Changing a minibinder against alkyl hydroperoxide reductase C

Let's begin with a phenylalanine. It sits in a loop of our target, alkyl hydroperoxide reductase C, where both helix 1 and helix 2 of a 71-residue minibinder meet its ring. Every structure here is a prediction, and each verdict on binding is computed from it, not measured.

Here is the target: MVKVRQKAPTFEETAYVKGEFKTVKLSDYKGKWVVLFFYPLDFTFICPTEIERFAQMEKDFQKHNAVVLAASTDSEFSHKNWFESDTRLKGVKYPVIADTAHRLSSAYGVLLPDKGVALRGTFIIDPDGTLRYSVVSDLSVGRNVDETLRALQALQSGELCPVEWEPGQKTLGKA

And here is the starting binder: GIEEVIREMKSFKRVIKNIVEDARYMIKEFRKKGDKKGLKEFLKHQKELIKNLKKRAKKTLKKLIKLIKEQ

Predicted complex (target, then binder):
């Protein structure tokens, strides 16, 4: 079970990145925040809406010293074929991890073992590799990517952020 | 090499399964809601996706044939 305030599970997996296959490791991102999100399956009609939204917001994450990583249990070949065939996904530049062995999905507690797919999980890992934010939802609940960016900024503030806080609003003091 | 191309060819089986299962689910949902416009757009999107996938599968098959001839 992953726990906030504990070291995030490490990984070393093949990813599809802008037309190439590359090995990605959590340690590659030391010094940066990592937003890792899981989606259930390639070649579905609904999943691209979230994937595209993370791509549209990628520069906003980068401005806050964060990288975006996606993962599903599909192979790297499935990723390459999907991301190069679906026009909605052309803007995706972040790595898409192929969790074919289910190691990553299992370690982050999002694997449905009877179906071999991941639930919709979103995780924020700080520059030292500590898990700071964890949301896992059922397959029917789409993600709010603006909430992920908001949460990142709240964590980076180092302050107590009140209910429904948005960046630029007052906080309740040092956290 | 040839093992990489074989793995790539095998990936198409899972991809086809995903497409068929997604289509079965989405068609059912559009019909349940009576959303004829949404169904039409979905089918148009799926047709284009399958067209693109078919081109890619042909390229992979050509790679496999070339590698077999080079043995």
């Amino acid at each position: 079970m992953v726990k906030v305030r504990q070291k995030a599970p490490t990984f070393e997996e093949t990813a599809y990145v802008k037309g190439e296959f590359k090995t990605v490791k959590l340690s590659d991102y030391k010094g940066k925040w990592v937003v890792l999100f899981f989606y259930p399956l390639d070649f579905t009609f609904i999943c691209p809406t979230e994937i595209e939204r993370f791509a549209q917001m990628e520069k906003d994450f980068q401005k806050h010293n964060a990288v975006v990583l996606a993962a599903s249990t599909d192979s790297e070949f499935s990723h390459k074929n999907w991301f190069e065939s679906d026009t909605r996904l052309k803007g995706v530049k972040y790595p898409v991890i192929a969790d074919t062995a289910h190691r990553l999905s299992s370690a982050y507690g999002v694997l449905l073992p009877d179906k071999g797919v991941a639930l919709r999980g979103t995780f924020i890992i700080d520059p030292d590799g500590t898990l700071r934010y964890s949301v896992v939802s059922d397959l029917s609940v789409g993600r709010n990517v603006d909430e992920t960016l908001r949460a990142l900024q709240a964590l980076q503030s180092g302050e107590l952020c009140p209910v429904e806080w948005e960046p630029g609003q007052k906080t309740l003091g040092k956290a | 090499g040839i093992e990489e191309v074989i793995r790539e060819m095998k990936s198409f089986k899972r991809v086809i399964k995903n497409i068929v299962e997604d289509a079965r689910y989405m068609i059912k949902e559009f019909r349940k809601k009576g959303d004829k416009k949404g169904l039409k757009e979905f089918l148009k999107h799926q047709k284009e996706l399958i067209k693109n996938l078919k081109k890619r599968a042909k390229k992979t098959l050509k790679k496999l044939i070339k590698l077999i001839k080079e043995q």

That ring is target Phe43, and beside its loop runs a target helix carrying Phe77 and Asn81. Every change is made in the binder, and each variant is compared with the template, the best design so far.

1. We start in helix 1 with Glu8→Trp and Asn18→Lys. Glu8 rests against target Phe77, while Asn18 hydrogen-bonds to target Asp74 and the backbone of Asp42. The variant ranks lower. Trp8 moves to target Asn81, and Lys18 forms a salt bridge with Asp74 but gives up the backbone bond. Lysine may be too long for that bond, though either change could be responsible.

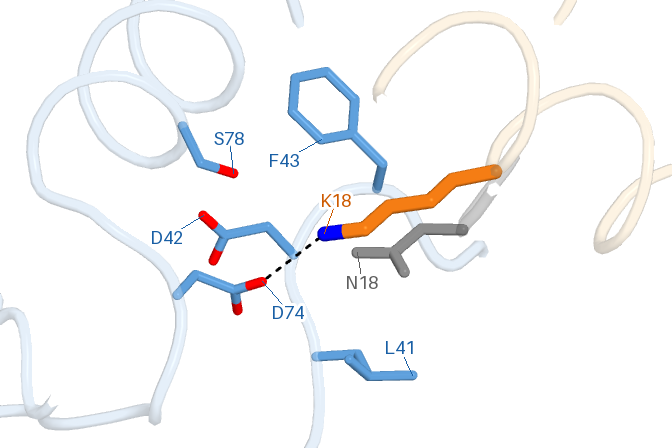
Asn18→Lys near target Asp42, Phe43 and Asp74, with the old side chain gray, the new one orange and target residues blue. These views use one predicted model apiece and draw its polar contacts as dashes; only those that persist from model to model count as bonds in the text.

2. Next is Asp22→Val, in helix 1. The aspartate lies against target Thr44 and hydrogen-bonds to the backbone of Phe45. This ranks far lower, and the complex can no longer be placed with confidence. Valine's side chain cannot accept a hydrogen bond, so the likely cost is an anchor on the loop.

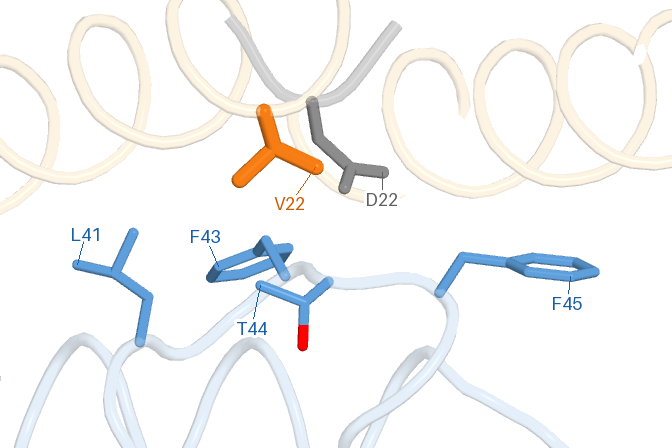
Asp22→Val beside target Phe43, Thr44 and Phe45.

3. Val15→Ile alters a helix 1 residue that touches target Phe43 and Ser78. It ranks higher, and Ile15 enters the template. Those contacts remain, so the extra carbon presumably fills the space a little better.

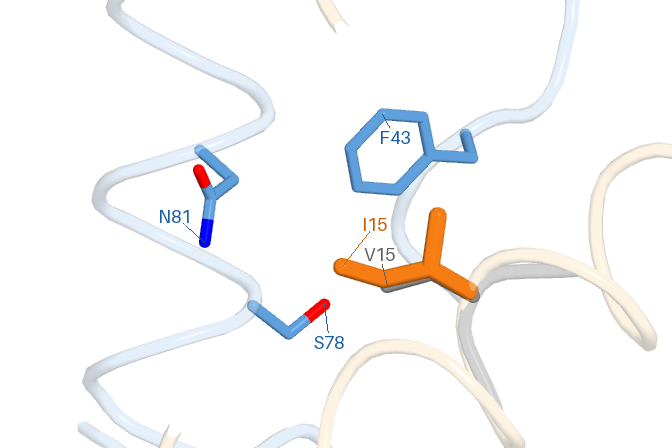
Val15→Ile with target Phe43, Ser78 and Asn81.

4. Over in helix 2, take His45→Tyr. The histidine touches target Phe45 and hydrogen-bonds to Asp86 and Arg88. The ranking hardly moves, so His45 stays. Tyrosine keeps these partners and adds a bond to the backbone of target Thr44, while binder Glu4 leaves target Phe77. Either polar ring seems to serve.

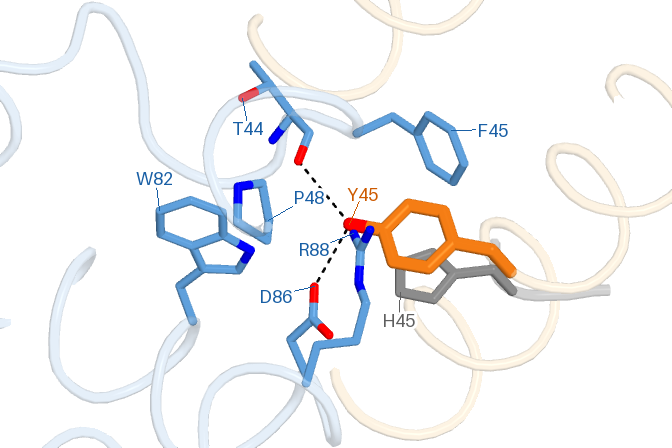
His45→Tyr among target Thr44, Phe45, Asp86 and Arg88.

5. Now Arg14→Gln, in helix 1, where arginine hydrogen-bonds to target Thr73 and forms a salt bridge with Asp74. The variant ranks level with the template and is set aside. Gln14 finds no lasting partner, and binder Asn18 also lets go of Asp74. Apparently these bonds contribute little, perhaps because water competes for them.

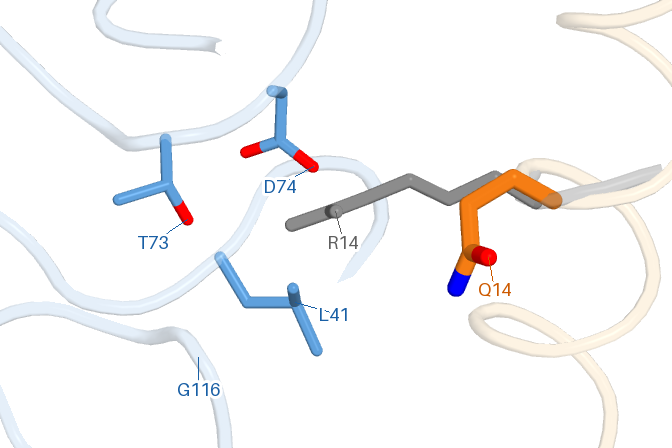
Arg14→Gln near target Thr73 and Asp74.

6. We pair Arg14→Gly with Ile15→Leu, changing the residue at target Thr73 and Asp74 and its neighbor at Phe43 and Ser78. Together they rank lower. Gly14 makes no steady contact, while Leu15 keeps both partners. Since losing arginine's contacts was tolerated before, glycine may be loosening the helix, or leucine's shape may fit less well.

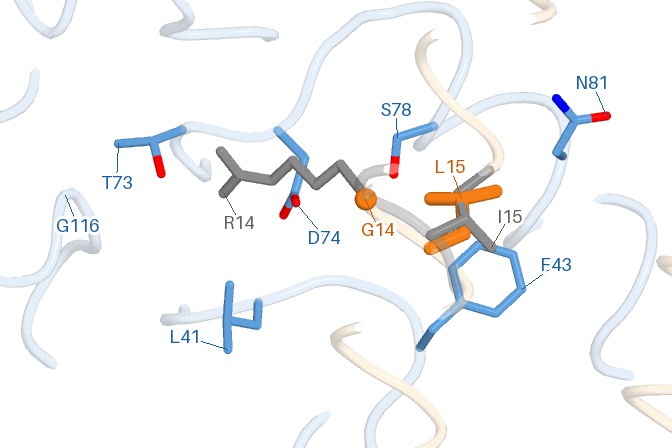
Ile15→Leu and Arg14→Gly with target Phe43, Thr73, Asp74 and Ser78.

7. Consider Glu8→Tyr with Ile15→Gly. Glu8 meets target Phe77, and Ile15 meets Phe43 and Ser78. The result is roughly a tie, and the template stands. Gly15 only grazes Phe43, but Tyr8 spans target Phe77 and Lys80, and binder Ser11 picks up Ser78 and Asn81. Gains along the target helix may offset the missing side chain.

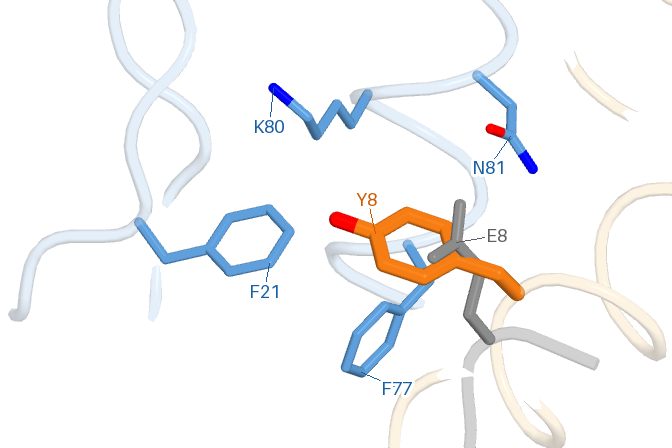
Glu8→Tyr near target Phe77, Lys80 and Asn81.

8. Here we have Ile15→Trp and Arg56→Ser. Ile15 sits against target Phe43 and Ser78. Arg56, in helix 2, bonds to target Asn81 and forms a salt bridge with Glu84, close to the like charge of Lys80. This pair ranks lower. Trp15 extends to Asn81, and Ser56 keeps only the Asn81 bond. Crowding by tryptophan and the lost salt bridge are both plausible causes.

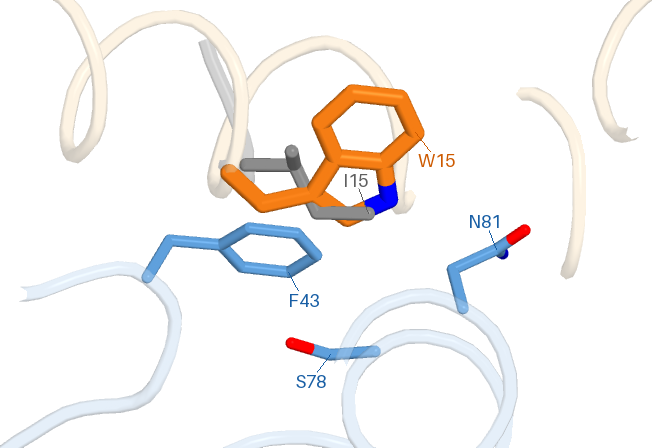
Ile15→Trp with target Phe43, Ser78 and Asn81.

9. Then come Phe12→Tyr and Lys40→Arg. Phe12, in helix 1, leans on target Asn81, while Lys40, in helix 2, has no regular partner. The rank is essentially unchanged, and neither is kept. Tyr12 adds a hydrogen bond to Asn81, and Arg40 stays out of contact. The new bond may merely replace one to water.

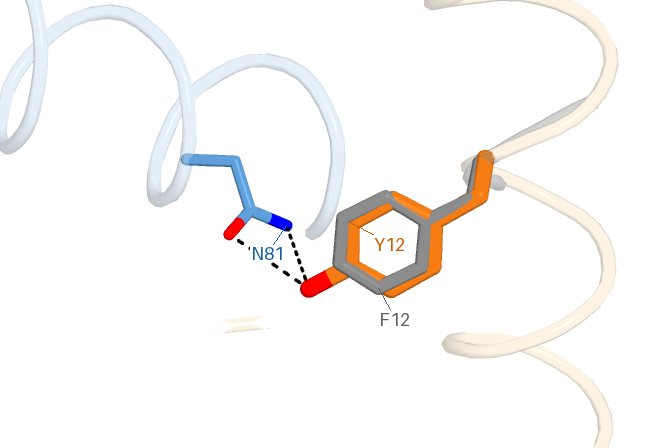
Phe12→Tyr beside target Asn81.

10. Arg7→Glu reverses a charge early in helix 1, where arginine pairs with target Glu76 and lies against Phe77. It ranks about the same, so Arg7 remains. Glu7 loses the salt bridge but still touches the ring, suggesting that charge matters little at this edge.

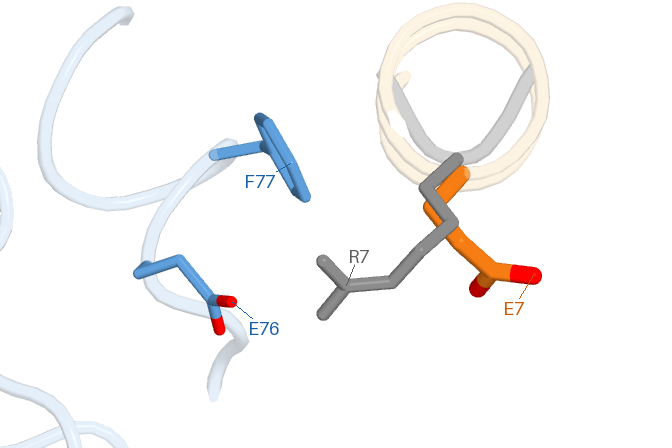
Arg7→Glu with target Glu76 and Phe77.

11. We combine Glu8→Asn with His45→Tyr. Glu8 touches target Phe77, and His45 contacts target Phe45, Asp86 and Arg88. The combination ranks higher and becomes the template. Asn8 keeps Phe77 and hydrogen-bonds to target Asn81, and binder Ser11 gains both partners too. Tyr45 retains histidine's contacts and lies closer against Asp86. Tyrosine alone made no clear difference, so the gain probably comes from Asn8 or from the pairing.

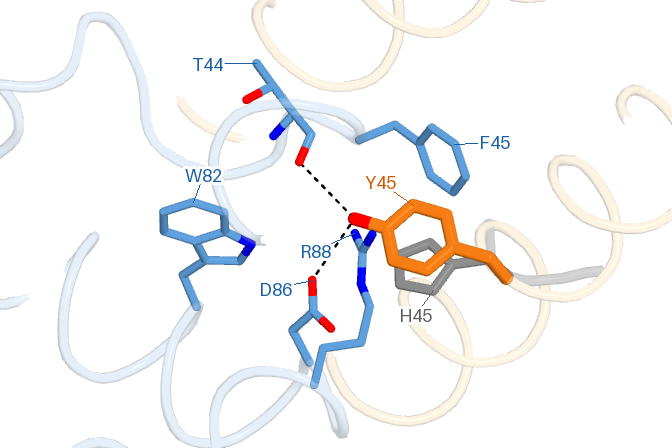
His45→Tyr with target Phe45, Trp82, Asp86 and Arg88.

12. Now take Ser11→Leu and Asp22→Leu, both in helix 1. Ser11 touches target Phe77 and bonds to Asn81, while Asp22 holds the loop at Thr44 and Phe45. The variant ranks far lower, with no reliable binding arrangement predicted. As with valine, a hydrocarbon at 22 cannot make the backbone bond, though bulk at 11 may also hurt.

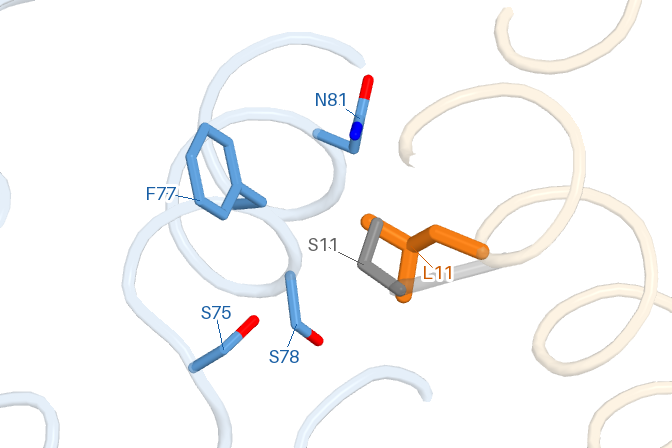
Ser11→Leu near target Phe77, Ser78 and Asn81.

13. Ile15→Gln and Leu49→Met approach target Phe43 from both helices. Ile15 also touches target Ser78 and Asn81, and Leu49 touches Ser85 and Asp86. This variant ranks higher, and we carry both changes forward. Gln15 keeps Phe43 and Ser78 and hydrogen-bonds to Asn81, as binder Asn8 and Ser11 release it. Met49 keeps leucine's partners, and binder Tyr45 gains a bond to target Trp82. Flexible side chains may settle better around the ring, but we cannot divide the credit.

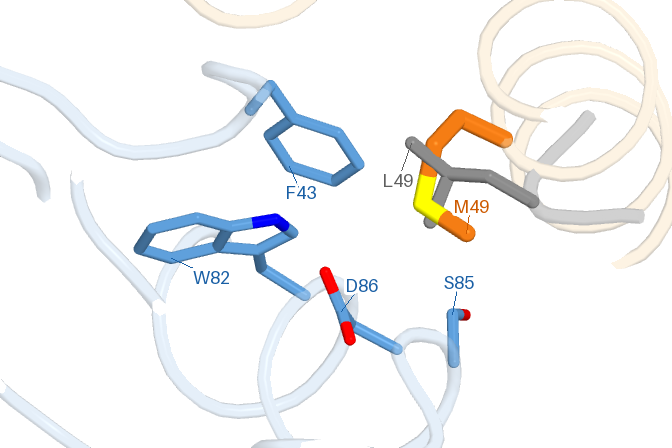
Leu49→Met among target Phe43, Trp82, Ser85 and Asp86.

14. Next we make Gln15→His and Asn18→Leu. Gln15 contacts target Phe43, Ser78 and Asn81. Asn18 touches target Leu41 and bonds to Asp74 and the Asp42 backbone. The rank is far lower, and the prediction gives no trustworthy placement. Leucine cannot make asparagine's bonds, and a rigid ring may fit poorly at 15.

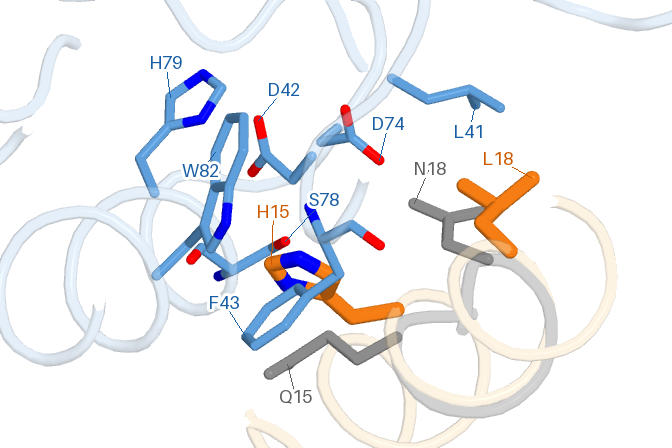
Gln15→His and Asn18→Leu, laid onto the template's pose, near target Asp42, Phe43, Asp74 and Ser78.

15. Arg14→Gln returns, with Tyr45→Leu. Arg14 engages target Thr73 and Asp74. Tyr45 lies against target Phe45 and bonds to Trp82, Asp86 and the Thr44 backbone. These changes rank far lower. Gln14 again has no steady partner, and Leu45 only brushes target Phe45, Thr87 and Arg88. Gln14 was tolerated in an earlier template, so suspicion falls on losing the polar ring.

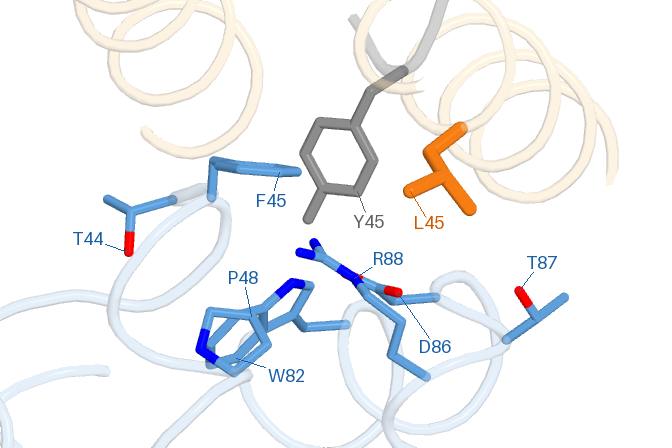
Tyr45→Leu among target Thr44, Phe45, Trp82 and Asp86.

16. We turn to Arg7→Gly and Ser11→Met. Both original residues touch target Phe77, and Arg7 also pairs with Glu76. Against the template, this ranks far lower. Gly7 scarcely reaches the ring, Met11 spreads across Phe77, Ser78 and Asn81, and binder Asn8 loses Phe77. Methionine may wedge the helices apart, or glycine may weaken both the packing and helix 1.

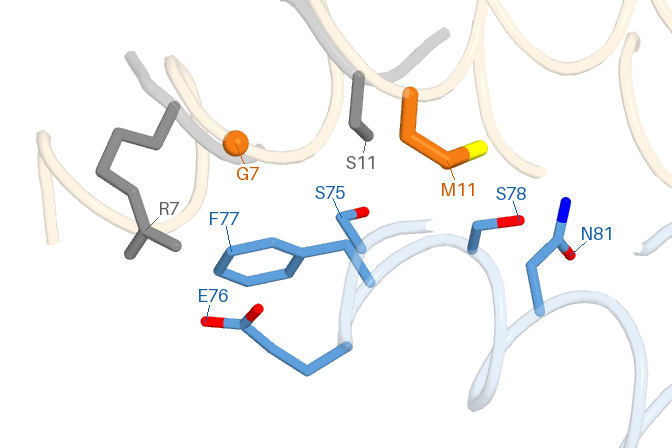
Ser11→Met and Arg7→Gly with target Glu76, Phe77, Ser78 and Asn81.

17. Take Arg14→Ile with Asn18→Leu. Both original residues bond to target Asp74, with Arg14 also holding Thr73 and Asn18 the Asp42 backbone. The variant ranks far lower. Ile14 has no lasting contact, and Leu18 merely skims the loop and Asp74. The backbone bond from 18 is the likelier loss, since the Asp74 contacts proved expendable earlier, although Leu18 is never tested alone.

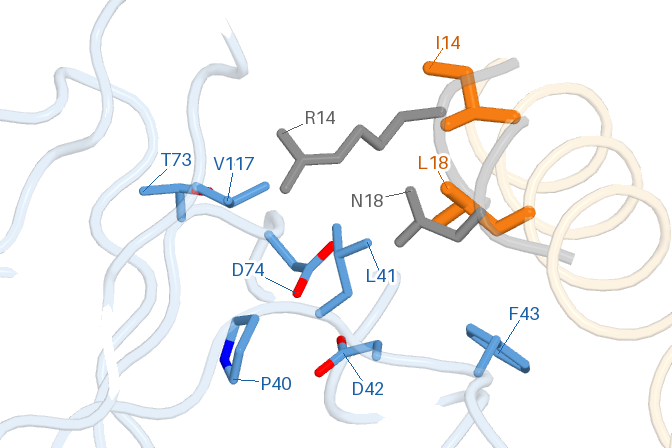
Asn18→Leu and Arg14→Ile near target Leu41, Asp42, Thr73 and Asp74.

The best design, then, is variant 13, carrying Asn8, Gln15, Tyr45 and Met49. It ranks far higher than the start, and its interface is predicted with confidence.

Here is its sequence: GIEEVIRNMKSFKRQIKNIVEDARYMIKEFRKKGDKKGLKEFLKYQKEMIKNLKKRAKKTLKKLIKLIKEQ

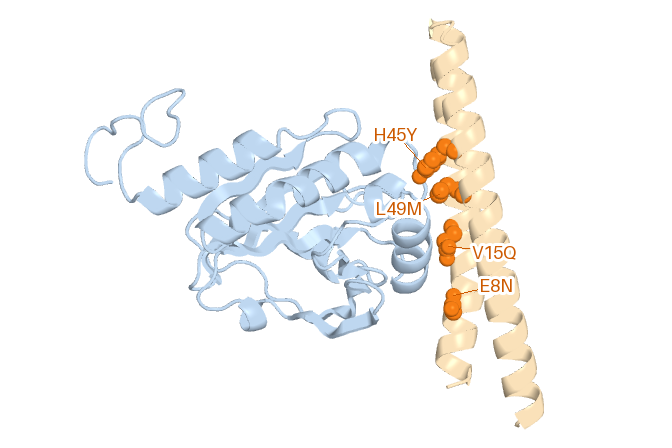
The whole final complex, with the target pale blue, the binder pale orange and side chains that differ from the start as orange spheres.

So what does this target want? The predictions favor short polar side chains that bond to its loop backbone: most clearly binder Asp22, and probably Asn18. They favor a polar ring at binder position 45, tyrosine or histidine, facing target Phe45 and Asp86. Around target Phe43 they favor medium-sized side chains, with isoleucine preferred to valine at 15, and Gln15 with Met49 better still. Along target Phe77 and Asn81, they favor Asn8, in company with Tyr45, and a small residue at 11.

The salt bridges from binder positions 7 and 14 each appear dispensable. What the predictions discourage is an aliphatic side chain at 22 and, on the evidence of paired changes, at 18 or 45, along with bulk at 11 or a ring at 15.